# Fitting a nanobody to a C40 family peptidase

A tyrosine on a helix, with a tryptophan beside it, marks this site on the C40 family peptidase from Fictibacillus phosphorivorans. Around the pair lie strands and loops that mix nonpolar side chains with polar and positively charged ones.

Target sequence: MFRTNVVDKSLPRTTAAQYEGGTAVVKGKEKMGDLVFFKINGKSISFVGIYLGNEEFAATSKGVRIQSLNTKYWKDRYAGARRYLPQM

Starting nanobody: QVQLVESGGGLVQAGGSLRLSCAASGFISKDDFDHWYRQAPGKEREWVAAIIDADFEIHYADSVKGRFTISRDNAKNTVYLQMNSLKPEDTAVYYCNVIDSVNSDSDGEYWGQGTQVTVSA

Structure prediction before any mutation:
């Protein structure tokens, strides 16, 4: 069972808030675990995934789907990346 | 070749409802990225809604949230836009747009010819 005490880790609850936090990551310097953000409408931040390396990210809405930053769709909508986890 | 045909437009009084359909023929992936756009006379085309990767993510323009619902019937290769509580400012030609989810293909974007929606005051 999911416990509220366990989920009070530092990630903000909304995609917009997540885009404002953590440490900014320069495009091309993403590492596994970074959050990658997109503008579905081309104008406002509306989607977030978790970078997996090799230009791929996990999209986590109704489950987990692997997507590529290199597809036209995601490349055109990429808005930035944020790092919340310590680097090793 | 892929063809997209929108239907379901028409004349409706404010407060009314319409359901638009976008039927795809030909070769199309269920994992495509589907959008509705609209364009009023003399105005720029405006994004309305998206259903991404077989309904994995659904997004709406602020002006239509709570009133419009996008959905997809994969068996029929058809995307729907249910439009409720219609307002005169919703009057436009509505366009279906499908973008192929497979890599880097500039030829993977398809548009329908549009269907007219007119909302009278």
């Amino acid at each position: 069972m999911f416990r509220t005490n366990v989920v009070d880790k530092s990630l903000p609850r909304t995609t917009a808030a997540q885009y404002e936090g953590g440490t900014a990551v320069v495009k091309g310097k993403e590492k596994m675990g970074d959050l990658v953000f997109f503008k579905i409408n081309g104008k406002s931040i509306s989607f977030v995934g978790i970078y997996l390396g090799n230009e791929e990210f996990a999209a986590t809405s109704k489950g987990v789907r692997i997507q590529s930053l290199n597809t036209k769709y995601w490349k055109d909508r990429y808005a930035g990346a944020r790092r919340y986890l310590p680097q090793m | 070749q892929v063809q997209l045909v929108e239907s379901g437009g028409g004349l409706v009084q404010a407060g009314g409802s319409l359901r638009l359909s976008c039927a795809a023929s030909g070769f199309i992936s269920k994992d495509d990225f589907d959008h509705w756009y609209r364009q009023a006379p003399g105005k720029e085309r405006e994004w309305v809604a998206a259903i991404i990767d077989a309904d994995f993510e659904i997004h709406y323009a602020d002006s239509v949230k709570g009133r419009f619902t996008i959905s997809r019937d994969n068996a029929k290769n058809t995307v729907y836009l249910q439009m409720n509580s219609l307002k005169p400012e919703d009057t436009a030609v509505y366009y279906c747009n499908v973008i192929d989810s497979v890599n880097s293909d500039s030829d993977g974007e398809y548009w329908g010819q549009g269907t007219q929606v007119t909302v009278s005051a």

Every structure here, and every verdict on stronger, weaker or unchanged binding, is computed rather than measured. Residues are numbered sequentially along each chain, not by an antibody scheme.

At the start, the binder's CDR1, CDR2 and CDR3 loops all touch that tyrosine, target Y73. Each candidate is built on and compared with the template, the best design so far.

## E57I + S101E

Does E57I + S101E reduce binding to the target?

Prediction: No, it increases it. In CDR2, isoleucine gives up glutamate's hydrogen bond to target S61 but lies against target W74 as well as F47, a natural setting for a nonpolar side chain. In CDR3, serine only grazes target T71, whereas glutamate rests on T71 and K72 and hydrogen-bonds to the backbone of K72 and Y73. Binder F56 also reaches target V64. Either substitution could supply the gain, and both enter the template.

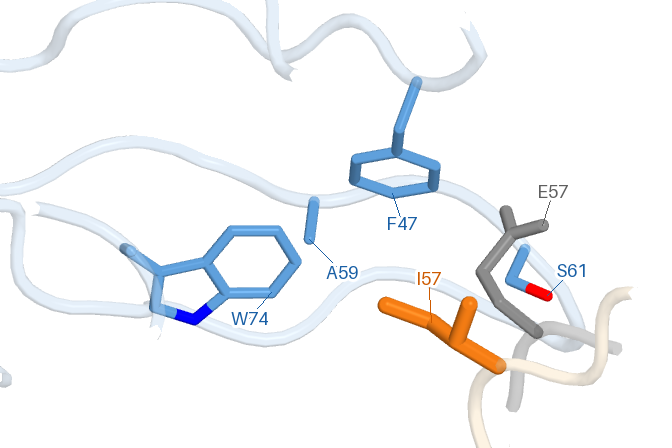
E57I, with the old side chain in gray, the new one in orange, and target F47, A59, S61 and W74 in blue. In every panel, a dashed line is a polar contact in that particular model; the discussion ignores those that don't recur across predictions.

## I52F

Does the I52F candidate represent an improvement in binding?

Prediction: No, a regression. This CDR2 isoleucine touches target I40 and Y73, while phenylalanine meets W74 instead. Nearby contacts rearrange, and the losses include binder D53's backbone hydrogen bond to target R65 and binder D55's salt bridge to target K62. The larger ring probably displaces the loop, and I52 stays.

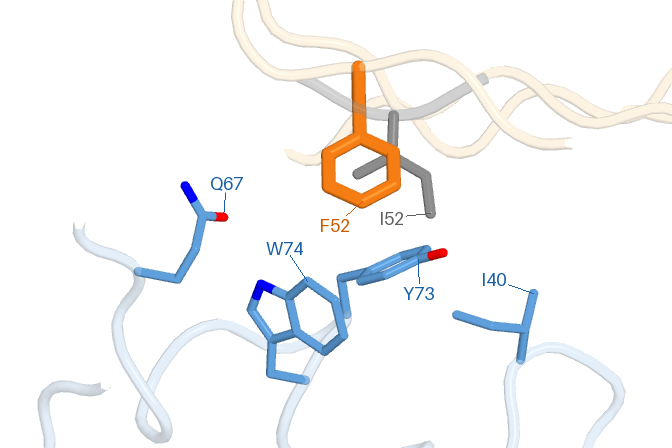
I52F beside target I40, Q67, Y73 and W74.

## A50Y

Is the nanobody a worse binder than the template after A50Y?

Prediction: Yes, it binds far worse. Alanine, at the start of CDR2, only brushes target I40. With tyrosine there, the complex cannot be modelled reliably, so its contacts are unknown. There may simply be too little room for a ring, and the template keeps alanine.

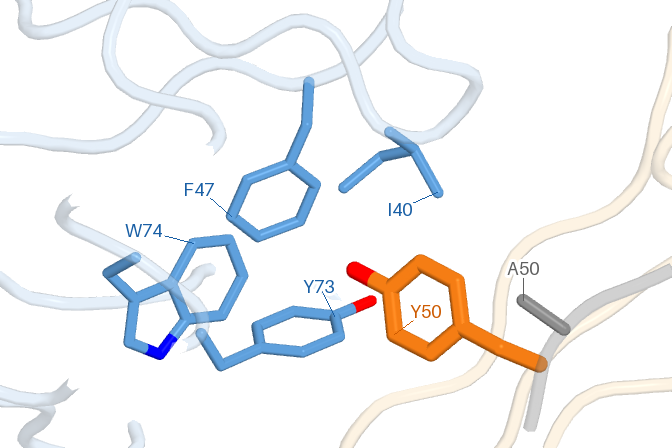
A50Y near target I40, F47, Y73 and W74.

## E101R

If we make E101R, do we lose affinity?

Prediction: No, affinity is about the same. Arginine abandons glutamate's CDR3 contacts with target T71, K72 and Y73 and hydrogen-bonds to target Q67. The new bond may offset the loss, or the old contacts may contribute little. With no gain, E101 remains.

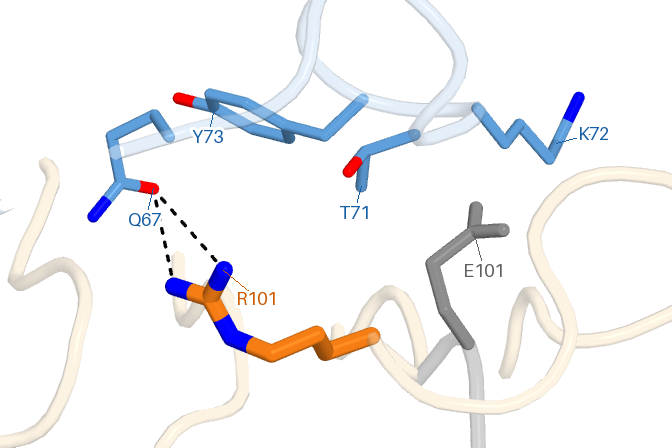
E101R with target Q67, T71, K72 and Y73.

## F33S

Does F33S weaken binding to the target?

Prediction: No, it strengthens it. The CDR1 phenylalanine leans on target Y73 and W74, and serine keeps only the Y73 contact. Elsewhere, binder I52 now reaches target W74, binder I99 meets target K72, and binder D55 gains a backbone hydrogen bond to target K62. Removing the ring seems to let the other loops settle in. S33 joins the template.

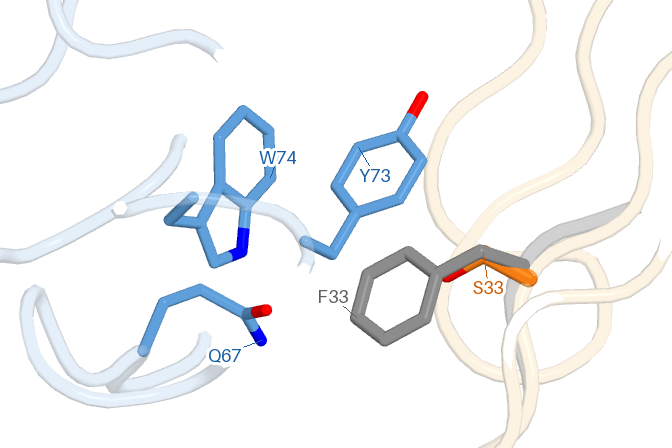
F33S beside target Q67, Y73 and W74.

## D53E

Is D53E an improvement in binding?

Prediction: No, it is a step back. Like aspartate, glutamate at this CDR2 position forms a salt bridge with target R65 and a hydrogen bond to target Q67, but the backbone hydrogen bond to R65 disappears. Since the charge is unchanged, the extra length is the likely cause. D53 is retained.

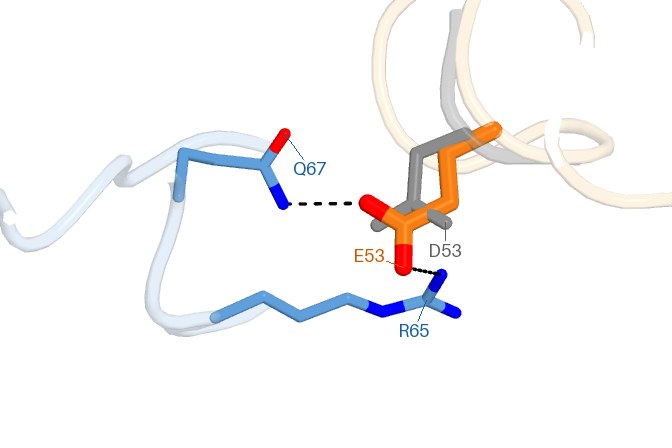
D53E with target R65 and Q67.

## I52M + D53L

Does I52M + D53L make a worse binder than the template?

Prediction: Yes, a much worse one. In CDR2, methionine keeps target Y73 but trades W74 for I40. Leucine retains the backbone hydrogen bond to target R65, yet replaces the side-chain bonds to R65 and Q67 with simple packing. A new salt bridge from binder D31 to that arginine does not rescue the candidate. Leucine plausibly suits these polar partners poorly, though methionine may share the blame. Neither is kept.

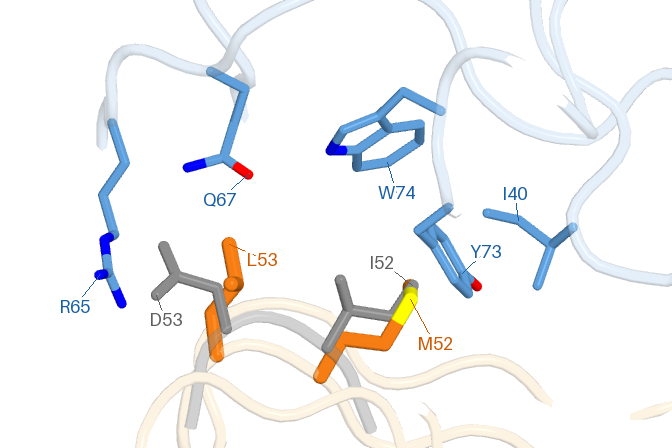
I52M + D53L among target I40, R65, Q67, Y73 and W74.

## D53N

If we make D53N, does affinity fall?

Prediction: No, affinity is kept. Asparagine exchanges the salt bridge with target R65 for a hydrogen bond, preserving both the backbone bond to R65 and the bond to target Q67. Set beside D53E, this suggests that length and hydrogen bonding matter more here than charge. The template stays with aspartate.

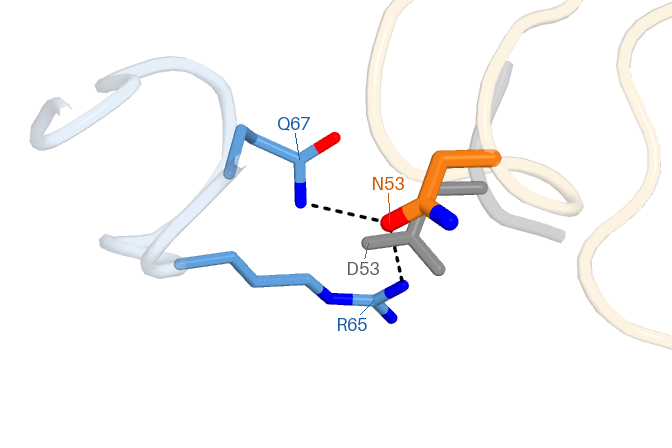
D53N beside target R65 and Q67.

## I99V + D107N

Does I99V + D107N reduce binding?

Prediction: No, binding holds. Both substitutions lie in CDR3. Valine, though shorter, touches target K72 and Y73 as isoleucine does. Binder position 107 goes from skimming target K72 to making a backbone hydrogen bond with it. The pair brings no clear benefit and is not carried forward.

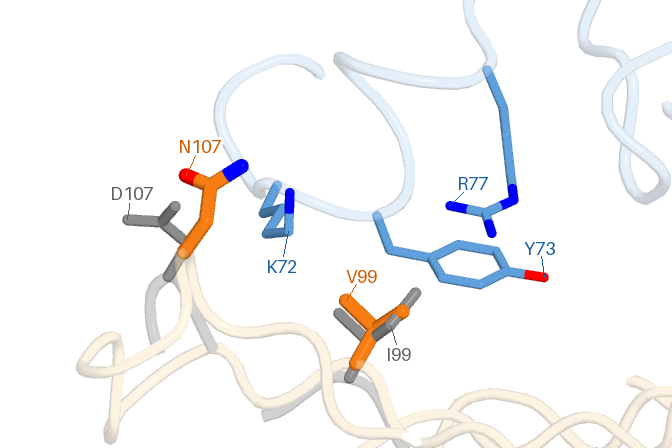
I99V + D107N near target K72, Y73 and R77.

## D53S + D55N

Does the D53S + D55N candidate improve binding?

Prediction: No, binding declines. Serine still hydrogen-bonds to target Q67 but lets go of R65. Asparagine keeps the backbone hydrogen bond to target K62 but, being neutral, cannot form the salt bridge. Either CDR2 loss could be responsible, and a new salt bridge between binder E109 and target K72 does not make up the difference. Both aspartates stay.

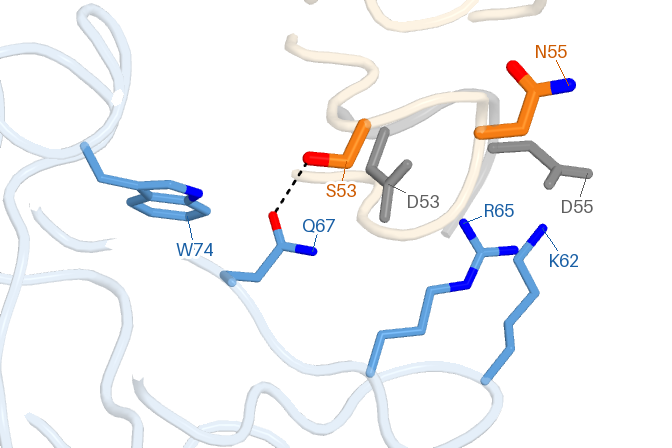
D53S + D55N with target K62, R65, Q67 and W74.

## D55Y

Is the binder worse than the template after D55Y?

Prediction: Yes, it binds far worse. The backbone hydrogen bond to target K62 survives, but the salt bridge goes, which suggests that the negative charge is useful. The previous candidate also lacks this bridge and suffers less, so tyrosine's bulk may add a cost that the contacts do not reveal. D55 remains.

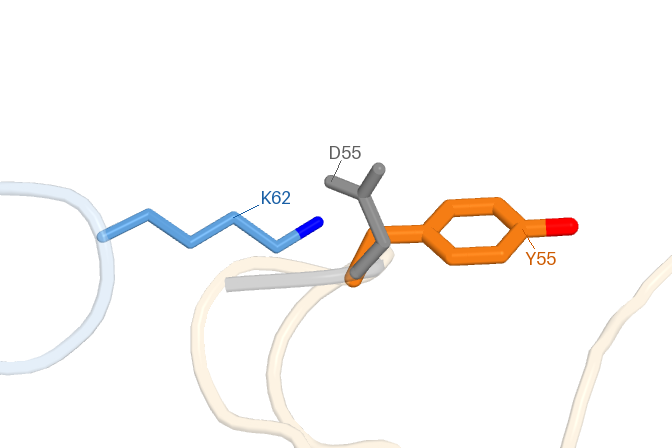
D55Y next to target K62.

## D107S

Do we lose affinity with D107S?

Prediction: No, it is roughly unchanged. Aspartate has only a glancing contact with target K72, and serine has no lasting partner on the target. This CDR3 position appears to be peripheral, consistent with the earlier candidate carrying asparagine there. The template is left as it is.

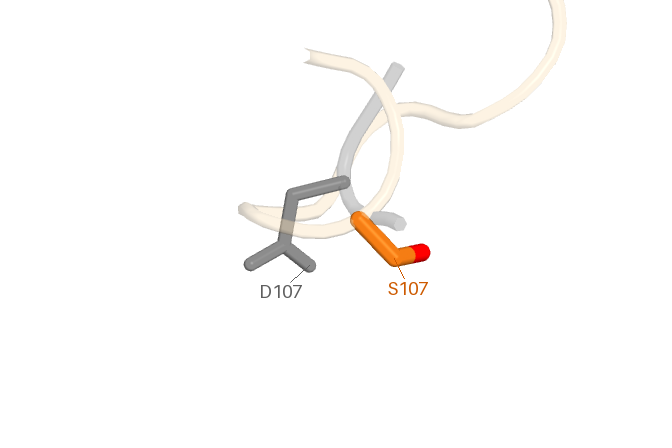
D107S, with no target residue close enough to be drawn.

## H35Y + D53E

Does H35Y + D53E reduce binding to the target?

Prediction: Yes, it reduces it sharply. The CDR1 histidine touches target I40 and Y73 and hydrogen-bonds to Y73, while tyrosine keeps only the packing against Y73. Glutamate again loses the backbone bond to target R65. The whole binder shifts, parting its S33 from target Y73 and its I52 from target W74. D53E alone costs less, so crowding by the new tyrosine probably adds to the damage. Both are discarded.

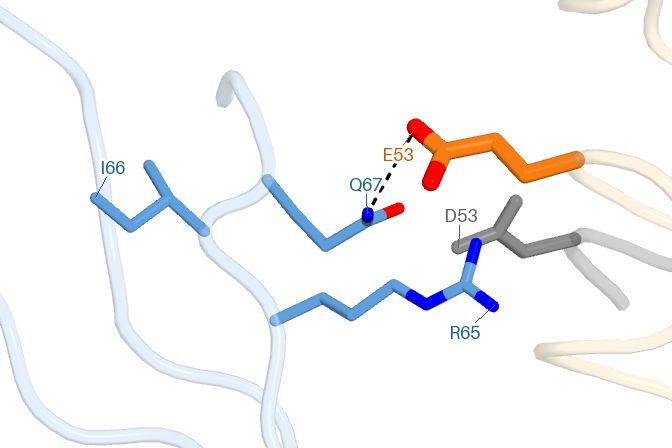
The D53E substitution with target R65, I66 and Q67.

## F56A

Does F56A represent an improvement in binding?

Prediction: No, a large regression. This CDR2 phenylalanine nestles among target A59, S61, G63, V64 and R65, with a backbone hydrogen bond to S61. Alanine reaches only R65. Binder I57 takes over some of the vacated surface, but binder D53 loses its bonds to target R65. The ring appears both to fill this turn of the target and to position its own neighbors, and it stays.

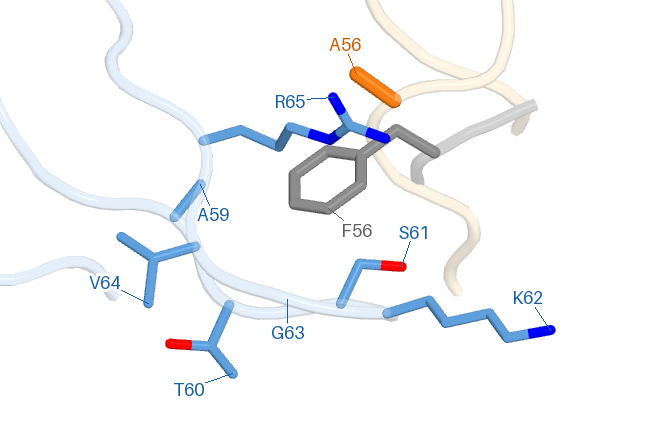
F56A against the target stretch from A59 to R65.

## F56G

Is the nanobody a poorer binder than the template after F56G?

Prediction: Yes, it binds much more weakly. No dependable binding arrangement emerges, so there are no new contacts to compare. Glycine removes the ring from the target's turn and makes the backbone more flexible, and both effects could unsettle CDR2. The candidate is dropped.

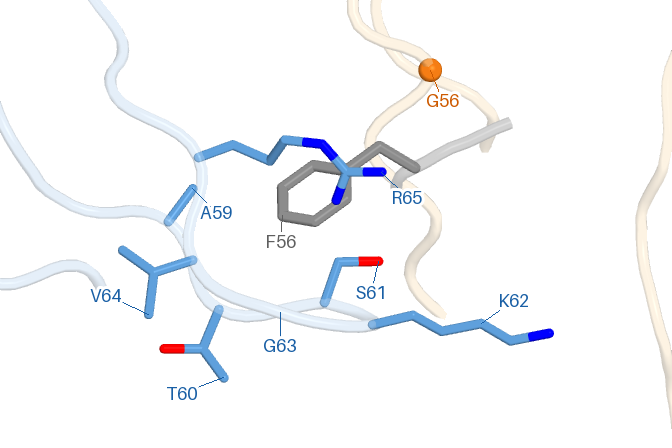
F56G with target residues A59 through R65.

## S33Y + F56L

If we make S33Y + F56L, do we lose affinity?

Prediction: Yes, affinity falls steeply. In CDR1, tyrosine touches target Y73 as serine does. Leucine makes backbone hydrogen bonds with target S61 and K62 but packs only against R65, and binder D55 loses its bonds to K62. The loss fits a need for phenylalanine's broad, flat ring, although renewed bulk at binder position 33 could also hurt. Neither substitution is adopted.

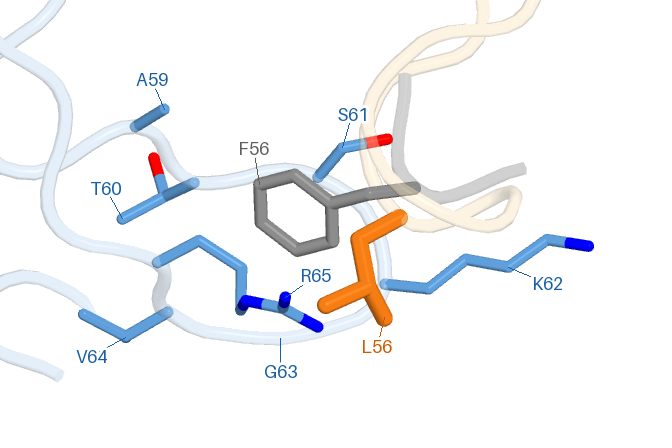
The F56L substitution beside target residues A59 through R65.

## I52Y

Does I52Y lower binding to the target?

Prediction: Yes, it lowers it greatly. Isoleucine sits against target Y73 and W74 in the template, while the tyrosine candidate cannot be placed on the target with any confidence. Together with I52F, this suggests a space that suits a branched aliphatic side chain better than an aromatic one. I52 is kept.

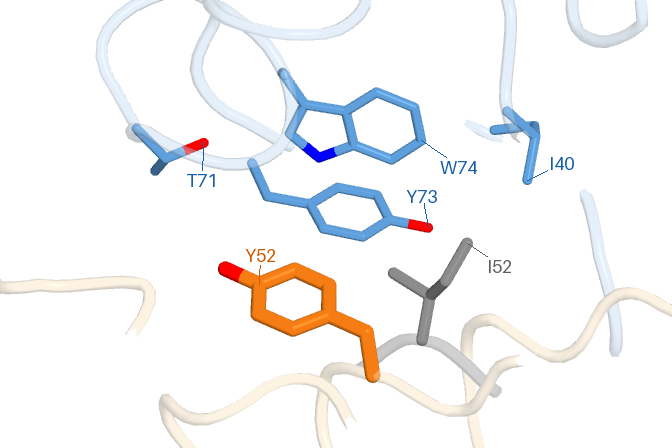
I52Y near target I40, T71, Y73 and W74.

## H35T

Is the H35T candidate an improvement in binding?

Prediction: Yes, an improvement. Threonine surrenders histidine's contact with target I40 and its hydrogen bond to target Y73, which it now scarcely reaches. Binder I52 gains target I40, and binder E109 forms a salt bridge with target K72. Both contacts also appear in candidates that do not improve, so they are an incomplete explanation. A smaller CDR1 side chain may ease crowding around the tyrosine. T35 enters the template.

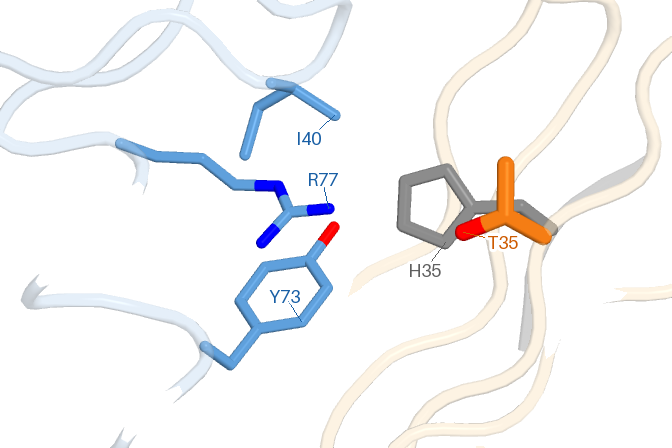
H35T with target I40, Y73 and R77.

## The final design

The best design overall carries F33S + H35T + E57I + S101E. It is predicted to bind far better than the starting nanobody, with moderate confidence in the modelled interface.

Final sequence: QVQLVESGGGLVQAGGSLRLSCAASGFISKDDSDTWYRQAPGKEREWVAAIIDADFIIHYADSVKGRFTISRDNAKNTVYLQMNSLKPEDTAVYYCNVIDEVNSDSDGEYWGQGTQVTVSA

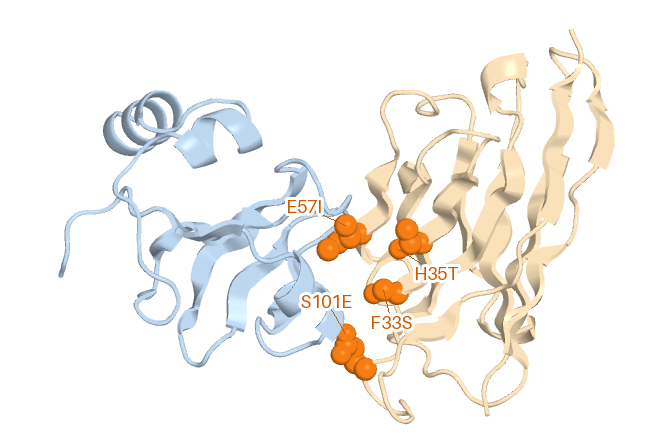
The whole final complex, with the target in pale blue, the binder in pale orange, and side chains that differ from the start as orange spheres.

## What does this target want from a binder?

The predictions favor an interface carried largely by CDR2. Binder F56 supplies a ring for the target's turn from A59 to R65, and binder I52 supplies a branched, nonpolar side chain for target I40, Y73 and W74. Binder position 53 does best with aspartate or asparagine facing target R65 and Q67, and position 55 with aspartate facing target K62.

Binder I57, against target F47 and W74, is favored together with E101, though their shares are unresolved and arginine does about as well at 101. In CDR1, the predictions prefer the smaller S33 and T35 beside target Y73, even at the price of direct contacts. In CDR3, positions 99 and 107 tolerate the modest substitutions tried.

The predictions argue against aromatic rings at binder positions 50, 52 and 55, bulk at 33 and 35, a longer side chain at 53, and shrinking F56.